# A nanobody against a Bacillales glyoxalase

Our target was a glyoxalase from Bacillales, possibly a single domain of the protein. The site was a patch of loops and neighbouring helix and strand residues, offering hydrophobic side chains, exposed backbone and lysines.

The target sequence: MDNYIGLNHVQVSGPKGKDKIAIEFYEGVLGFKQIAKPESLKARGGAWFEIGNNQQLHYGVEDEFTAAKKAHPAFEVKSLETLKNILKNKNYDYKIDDLLPHADRIFVNDPFGNRLEFMELK

The starting binder, a 125-residue nanobody: EVQLVESGGGLVQAGGSLRLFCAASGFTFSDYNMAWLRQAPGKRREWVAYIDKDGFKLYADSVRDRFTISRDNAKNTVSLQMNSLKPEDTAIYFCAAGFGFYLFFRGVEGLYPHWGQGTQVTVSS

The two are predicted to dock like this:
Amino acid sequence: MDNYIGLNHVQVSGPKGKDKIAIEFYEGVLGFKQIAKPESLKARGGAWFEIGNNQQLHYGVEDEFTAAKKAHPAFEVKSLETLKNILKNKNYDYKIDDLLPHADRIFVNDPFGNRLEFMELK
Amino acid sequence: EVQLVESGGGLVQAGGSLRLFCAASGFTFSDYNMAWLRQAPGKRREWVAYIDKDGFKLYADSVRDRFTISRDNAKNTVSLQMNSLKPEDTAIYFCAAGFGFYLFFRGVEGLYPHWGQGTQVTVSS
């Protein structure tokens, strides 16, 4: 595909009034760095985070939010063991999946039930 | 004195429905997050459904399209509508009140200081 450069960002959503909980998880637990939103978008709530490789995760607010059953972003990490230790030390659950022959991966839910996949290529 | 009293359990055939209720007293109900958990014989207690003080709802994957949690702050009650019941839903169901903000947390029970005695749900095939 010559026309496309890549992903700019992925978005997850959560309920109104829970931005601090989202920031505590995405920055405080996962270690994503919060970045400033454009002034024109600050009134919508939510929070933006950098995740490396010039890519971002955007947390947005939805009325009557319900997390998707299967739709989710997947993140490559340098070390799943480092991530597992972070989650274990903070008492966050994760589920191991070993069905991919070319990657180790885990699944984590954010506080609002959004499924997140973290993978380390073999 | 804080009390949580569950009701509505019983025996039902697979595919059937039950509605559980939890009556709360002794605390400011509208300030608390409420959850339903269950424990099947020989298994660890697991969370089932959660509703926070602002009305945000969260469900375990195994029940999310069959169960509905709701709360009535005027009556100090939380309920769990359980549809399309399966034998694997057989468990003692507990109502819990606390300040935990989500349930994907090892040791989640420690975030909920108040628990009911439980109500038995048995689903026969």

Every structure and outcome here was predicted by computer, and none was tested experimentally. Numbering runs sequentially along each chain rather than following an antibody scheme.

At the start, the binder's CDR2 loop made salt bridges from D52 and D54 to target K18, and laid F56 against target P15 and F112. Framework residues R64 and D65 met target K69. CDR3 supplied a run of aromatic side chains and paired its backbone with target N91 and D93. Each round altered the best design so far, which I'll call the template.

## The CDR3 contact segment

Round 1 made F101V, F104Y and Y112F in the binder. The bottom line was far better predicted binding, and this became the template. The smaller V101 still rested on target I21. Y104 kept the backbone hydrogen bond to target D93 and the packing against N109 and G113, while binder position 112 made no steady contact either way. The unchanged Y102 gained packing on target D110 and a hydrogen bond to the N109 backbone. Perhaps the loop settled more closely, though no single substitution can take the credit.

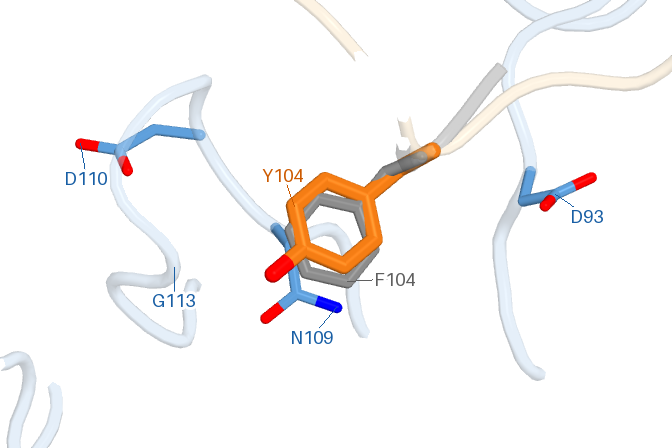
F104Y beside target D93, N109, D110 and G113, with the old side chain gray, the new one orange and target residues blue. These views use one predicted model apiece and draw its polar contacts as dashes; the text counts only contacts that most of the models share.

Round 2 tried V101T, Y104G and F105L, a set predicted to fall far below the template. Polar T101 only grazed target I21, G104 lost the packing on target N109 and G113, and L105 lost a hydrogen bond to target D93. Although R106 gained packing on that aspartate, Y102 let go of target F25, N109 and D110. Removing two rings and adding flexible glycine may have loosened the loop.

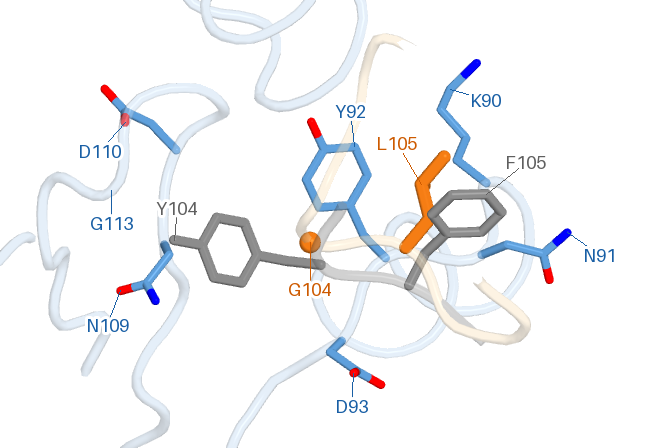
Y104G and F105L with target N91, Y92, D93, N109 and G113.

In round 3, what Y104F and F105R did to predicted binding was improve it, and both were carried forward. Position 104 kept its contacts without the hydroxyl. R105 preserved the packing on target N91 and Y92 and the bond to D93, and added a hydrogen bond to the target K90 backbone. Arginine can pack with its stem while donating bonds from its tip, which plausibly helped, though it was not tested alone. Binder K53 also came near the like-charged target K18.

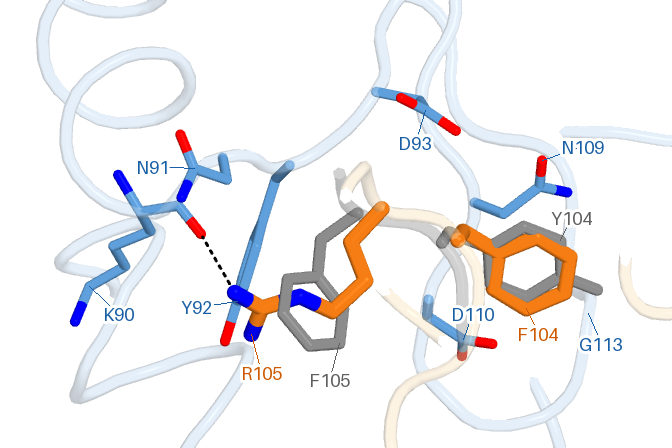
Y104F and F105R with target K90, N91, Y92, D93 and N109.

## CDR3 and CDR2 together

Round 4 brought L58Y, Y102R and R106Y, and the upshot was far poorer predicted binding. In the template, L58 leaned on target F112, R106 hydrogen-bonded to target N91, and Y102 nestled among target F25, Y92, D110 and P111. The variant could not be placed reliably. A charge in Y102's largely hydrophobic surroundings was one possible cause.

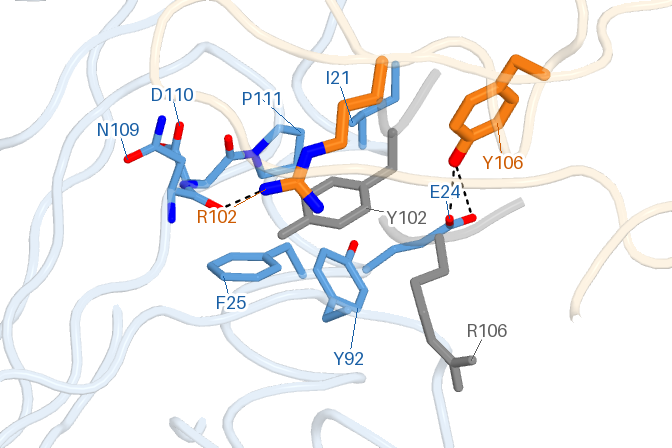
Y102R and R106Y with target F25, Y92, D110 and P111.

Round 5, with V101I and R106H, was predicted to underperform the template by a wide margin. I101 still lay against target I21. H106 kept the backbone pairing with target N91, but traded arginine's packing and additional hydrogen bond there for a bond to target D93. That exchange may have hurt, though the contacts hardly explained so large a drop.

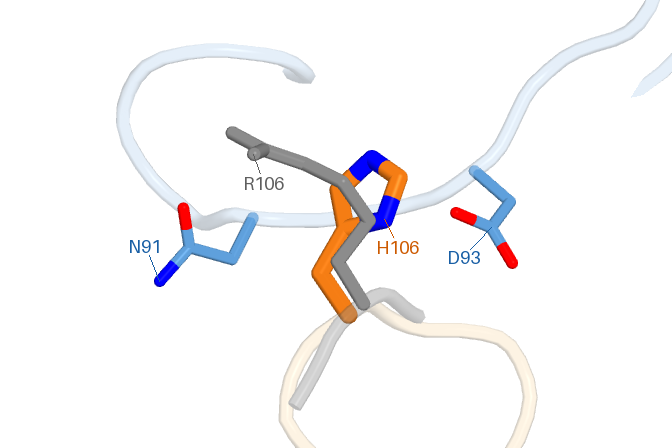
R106H with target N91 and D93.

In round 6, the effect of D52E and R105S was to reduce modelled binding sharply, leaving no dependable pose. Glutamate kept the charge that had paired with target K18, but its extra length may have spoiled the geometry. Serine was probably too short to reach the target K90 backbone as arginine had.

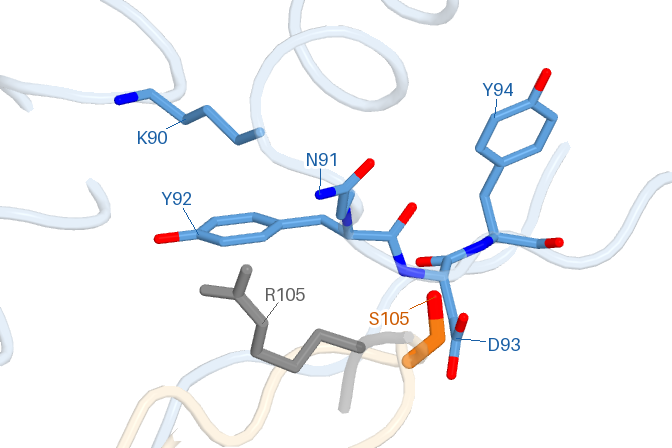
R105S, laid onto the template's pose, with target K90, N91, Y92 and D93.

Round 7 combined L58F, Y102F and R105E, and the verdict was much weaker predicted binding. With the placement uncertain, we can only reason from the template. F102 lacked the hydroxyl that probably bonded to the target N109 backbone, E105 could not donate a side-chain hydrogen bond to target K90, and F58 needed more room beside target F112.

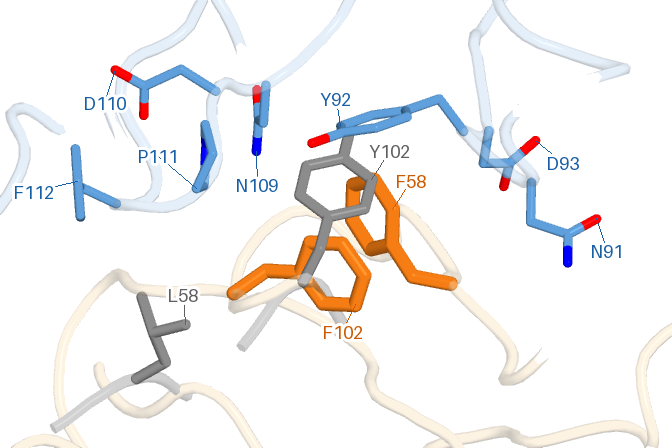
Y102F and L58F with target Y92, N109, P111 and F112.

## The CDR2 face

Round 8 tested F56L, L58K and Y102T, which trailed the template badly in the predictions. No trustworthy complex emerged. Binder F56 and L58 had shared target F112, so shrinking one and charging the other may have weakened that hydrophobic patch. Threonine was also unlikely to span tyrosine's reach across target F25, Y92 and P111.

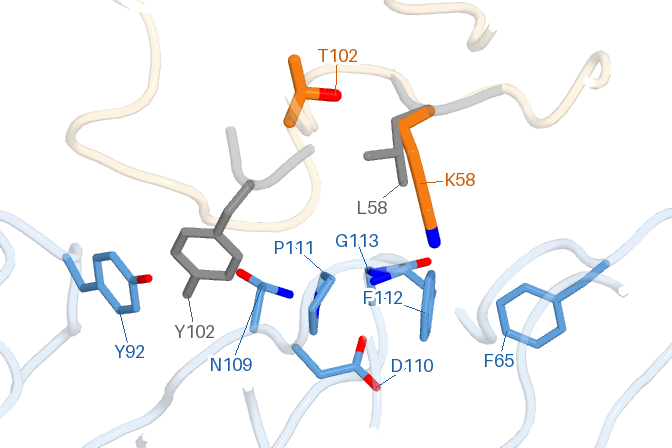
Y102T and L58K, laid onto the template's pose, with target Y92, N109, P111 and F112.

In round 9, what F56I, L58I and R105K did was cut expected binding steeply. Hydrophobicity and charge were preserved, yet the binder found no convincing position. Shape may have mattered: isoleucine branches near the backbone and offered no flat ring to target P15 and F112, while lysine lacked the broad, forked tip of the arginine that had bonded to target K90.

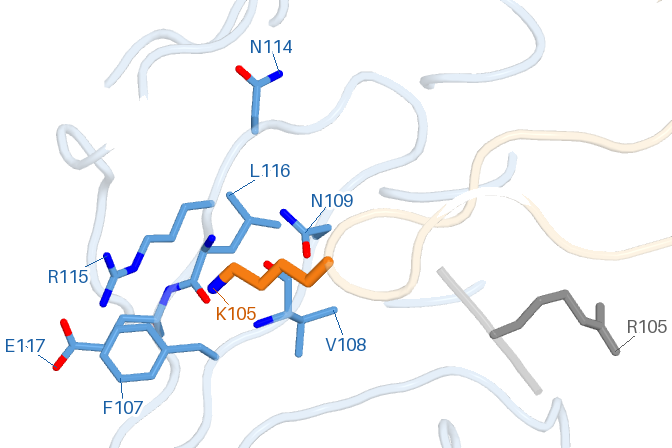
R105K, laid onto the template's pose, with target F107, V108, N109 and R115.

Round 10 paired D54N with F56P, and the bottom line was far poorer computed binding, without a reliable pose. Asparagine removed one of the charges facing target K18. Proline removed the ring that had covered target P15 and F112, and may also have distorted the CDR2 backbone.

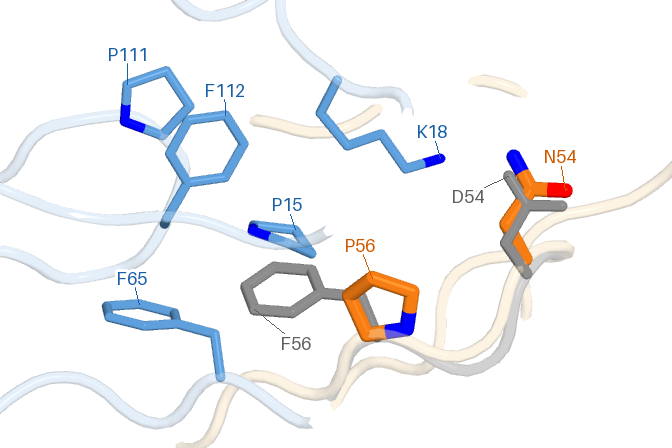
F56P and D54N, laid onto the template's pose, with target P15, K18 and F112.

## Hydrophobic contacts and the acidic pair

Round 11 put V101F, F104I and L111D into the binder, and the set stood far below the template in predicted binding. F101 touched target P111 as well as I21. I104 also met target P111, giving up N109, G113 and the backbone bond to D93. Binder position 111 had no steady contact before or after. Y102 lost target F25 and Y92, suggesting that the loop had shifted.

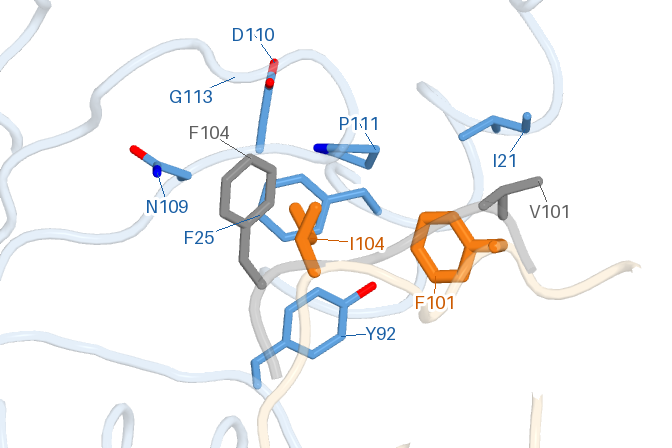
F104I and V101F with target I21, N109, P111 and G113.

In round 12, D54L, F104L and R106Q greatly reduced predicted binding, and the pose was unresolved. L54 could not form a salt bridge with target K18, L104 had no ring to lay over target N109 and G113, and Q106 shortened the side chain that had engaged target N91. Any of these could have contributed.

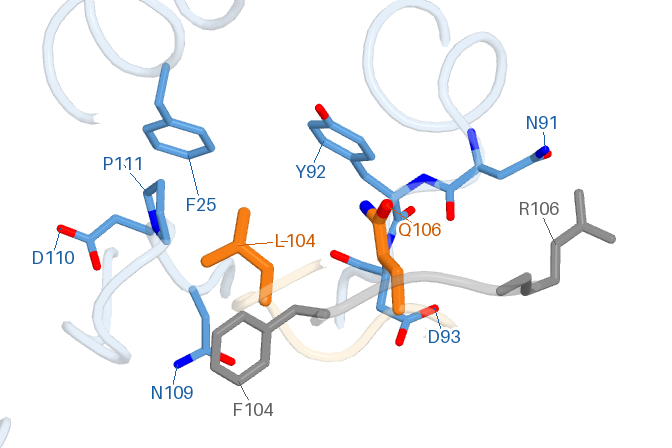
F104L and R106Q, laid onto the template's pose, with target N91, D93 and N109.

Round 13 made L58I and V101K, and the result was much poorer modelled binding. Where leucine had packed against target F112, I58 merely brushed it and P111. K101 still contacted target I21, but brought a charge to a hydrophobic neighbour. Binder D61 also lost its salt bridge to target K95, and R105 its packing on target Y92, so the disturbance seemed to spread.

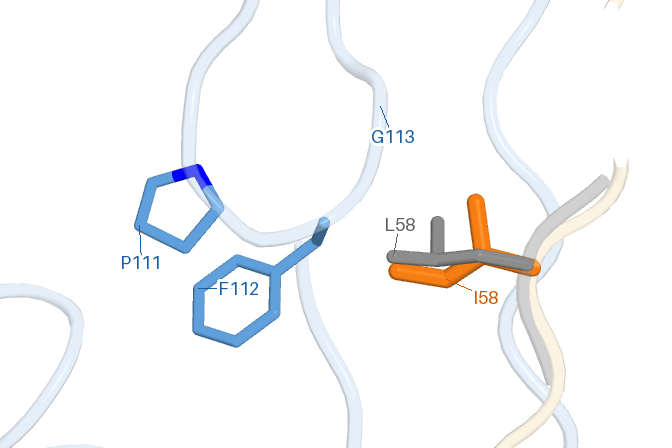
L58I with target P111, F112 and G113.

Round 14, with D52E and Y102M, was predicted to fall well short of the template and gave no credible placement. Flexible methionine offered neither the ring that had sat among target F25, Y92 and P111 nor a hydroxyl for the N109 backbone. The longer acid may also have suited target K18 less well.

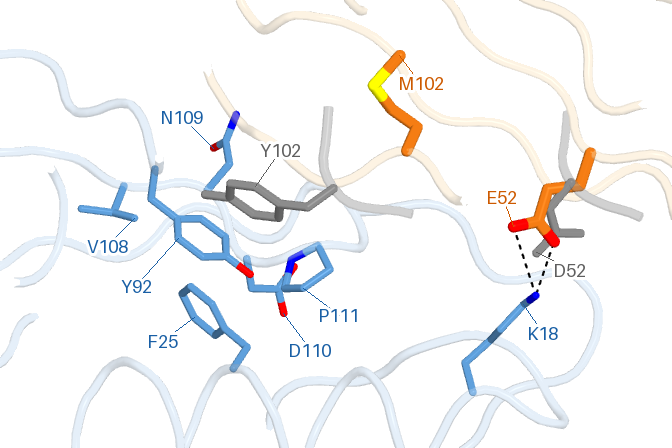
Y102M and D52E with target K18, F25, Y92, N109 and P111.

In round 15, the effect of D52E, D54M and Y102V was a large loss of predicted binding, again with an uncertain pose. One partner of target K18 was lengthened and the other neutralised, while valine was probably too small to replace tyrosine against target F25 and Y92.

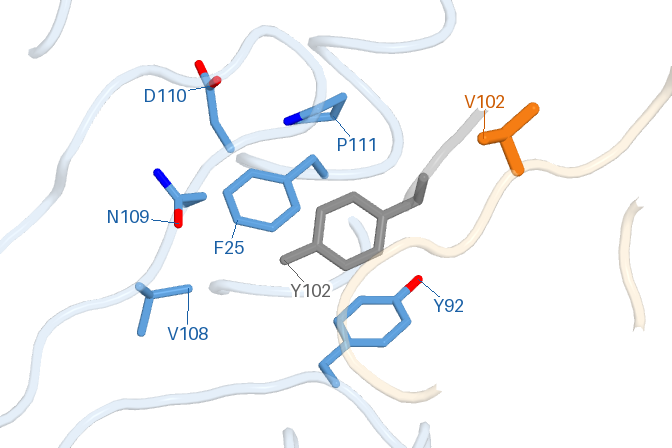
Y102V, laid onto the template's pose, with target F25, Y92, N109 and P111.

## The whole interface

The best design came from round 3. It carried binder substitutions F101V, F105R and Y112F, with position 104 back at phenylalanine. Its interface was confidently modelled, and its predicted binding was far better than the start's.

Its sequence: EVQLVESGGGLVQAGGSLRLFCAASGFTFSDYNMAWLRQAPGKRREWVAYIDKDGFKLYADSVRDRFTISRDNAKNTVSLQMNSLKPEDTAIYFCAAGFGVYLFRRGVEGLFPHWGQGTQVTVSS

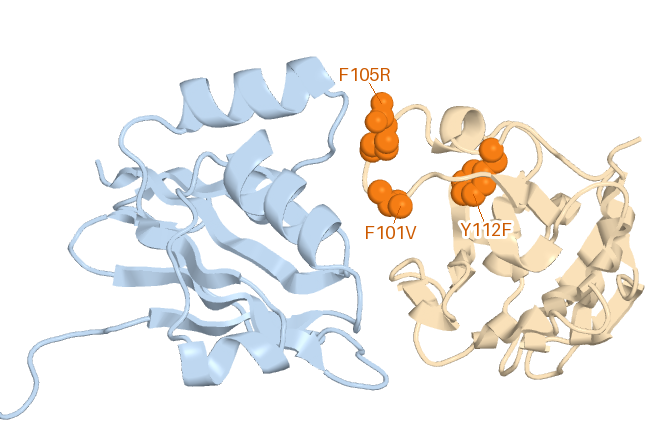
The final complex, with the target pale blue, the binder pale orange and side chains that differ from the start as orange spheres.

So what did this target want? Substitutions always came in groups, so each preference is an inference. In CDR3, the predictions favored a small hydrophobic valine at 101 against target I21, and tyrosine at 102 to combine ring packing with a bond to the target N109 backbone. They favored phenylalanine or tyrosine at 104, arginines at 105 and 106 along target K90 to Y92, and intact backbone pairing with target N91 and D93.

In CDR2, they favored aspartates at 52 and 54 around target K18, with F56 and L58 covering target F112. Framework D61 and D65, never varied, paired with target K95 and K69. The predictions argued against removing the rings at binder positions 56, 102 and 104, putting charges on hydrophobic contacts, or assuming that a chemically similar side chain would fit equally well.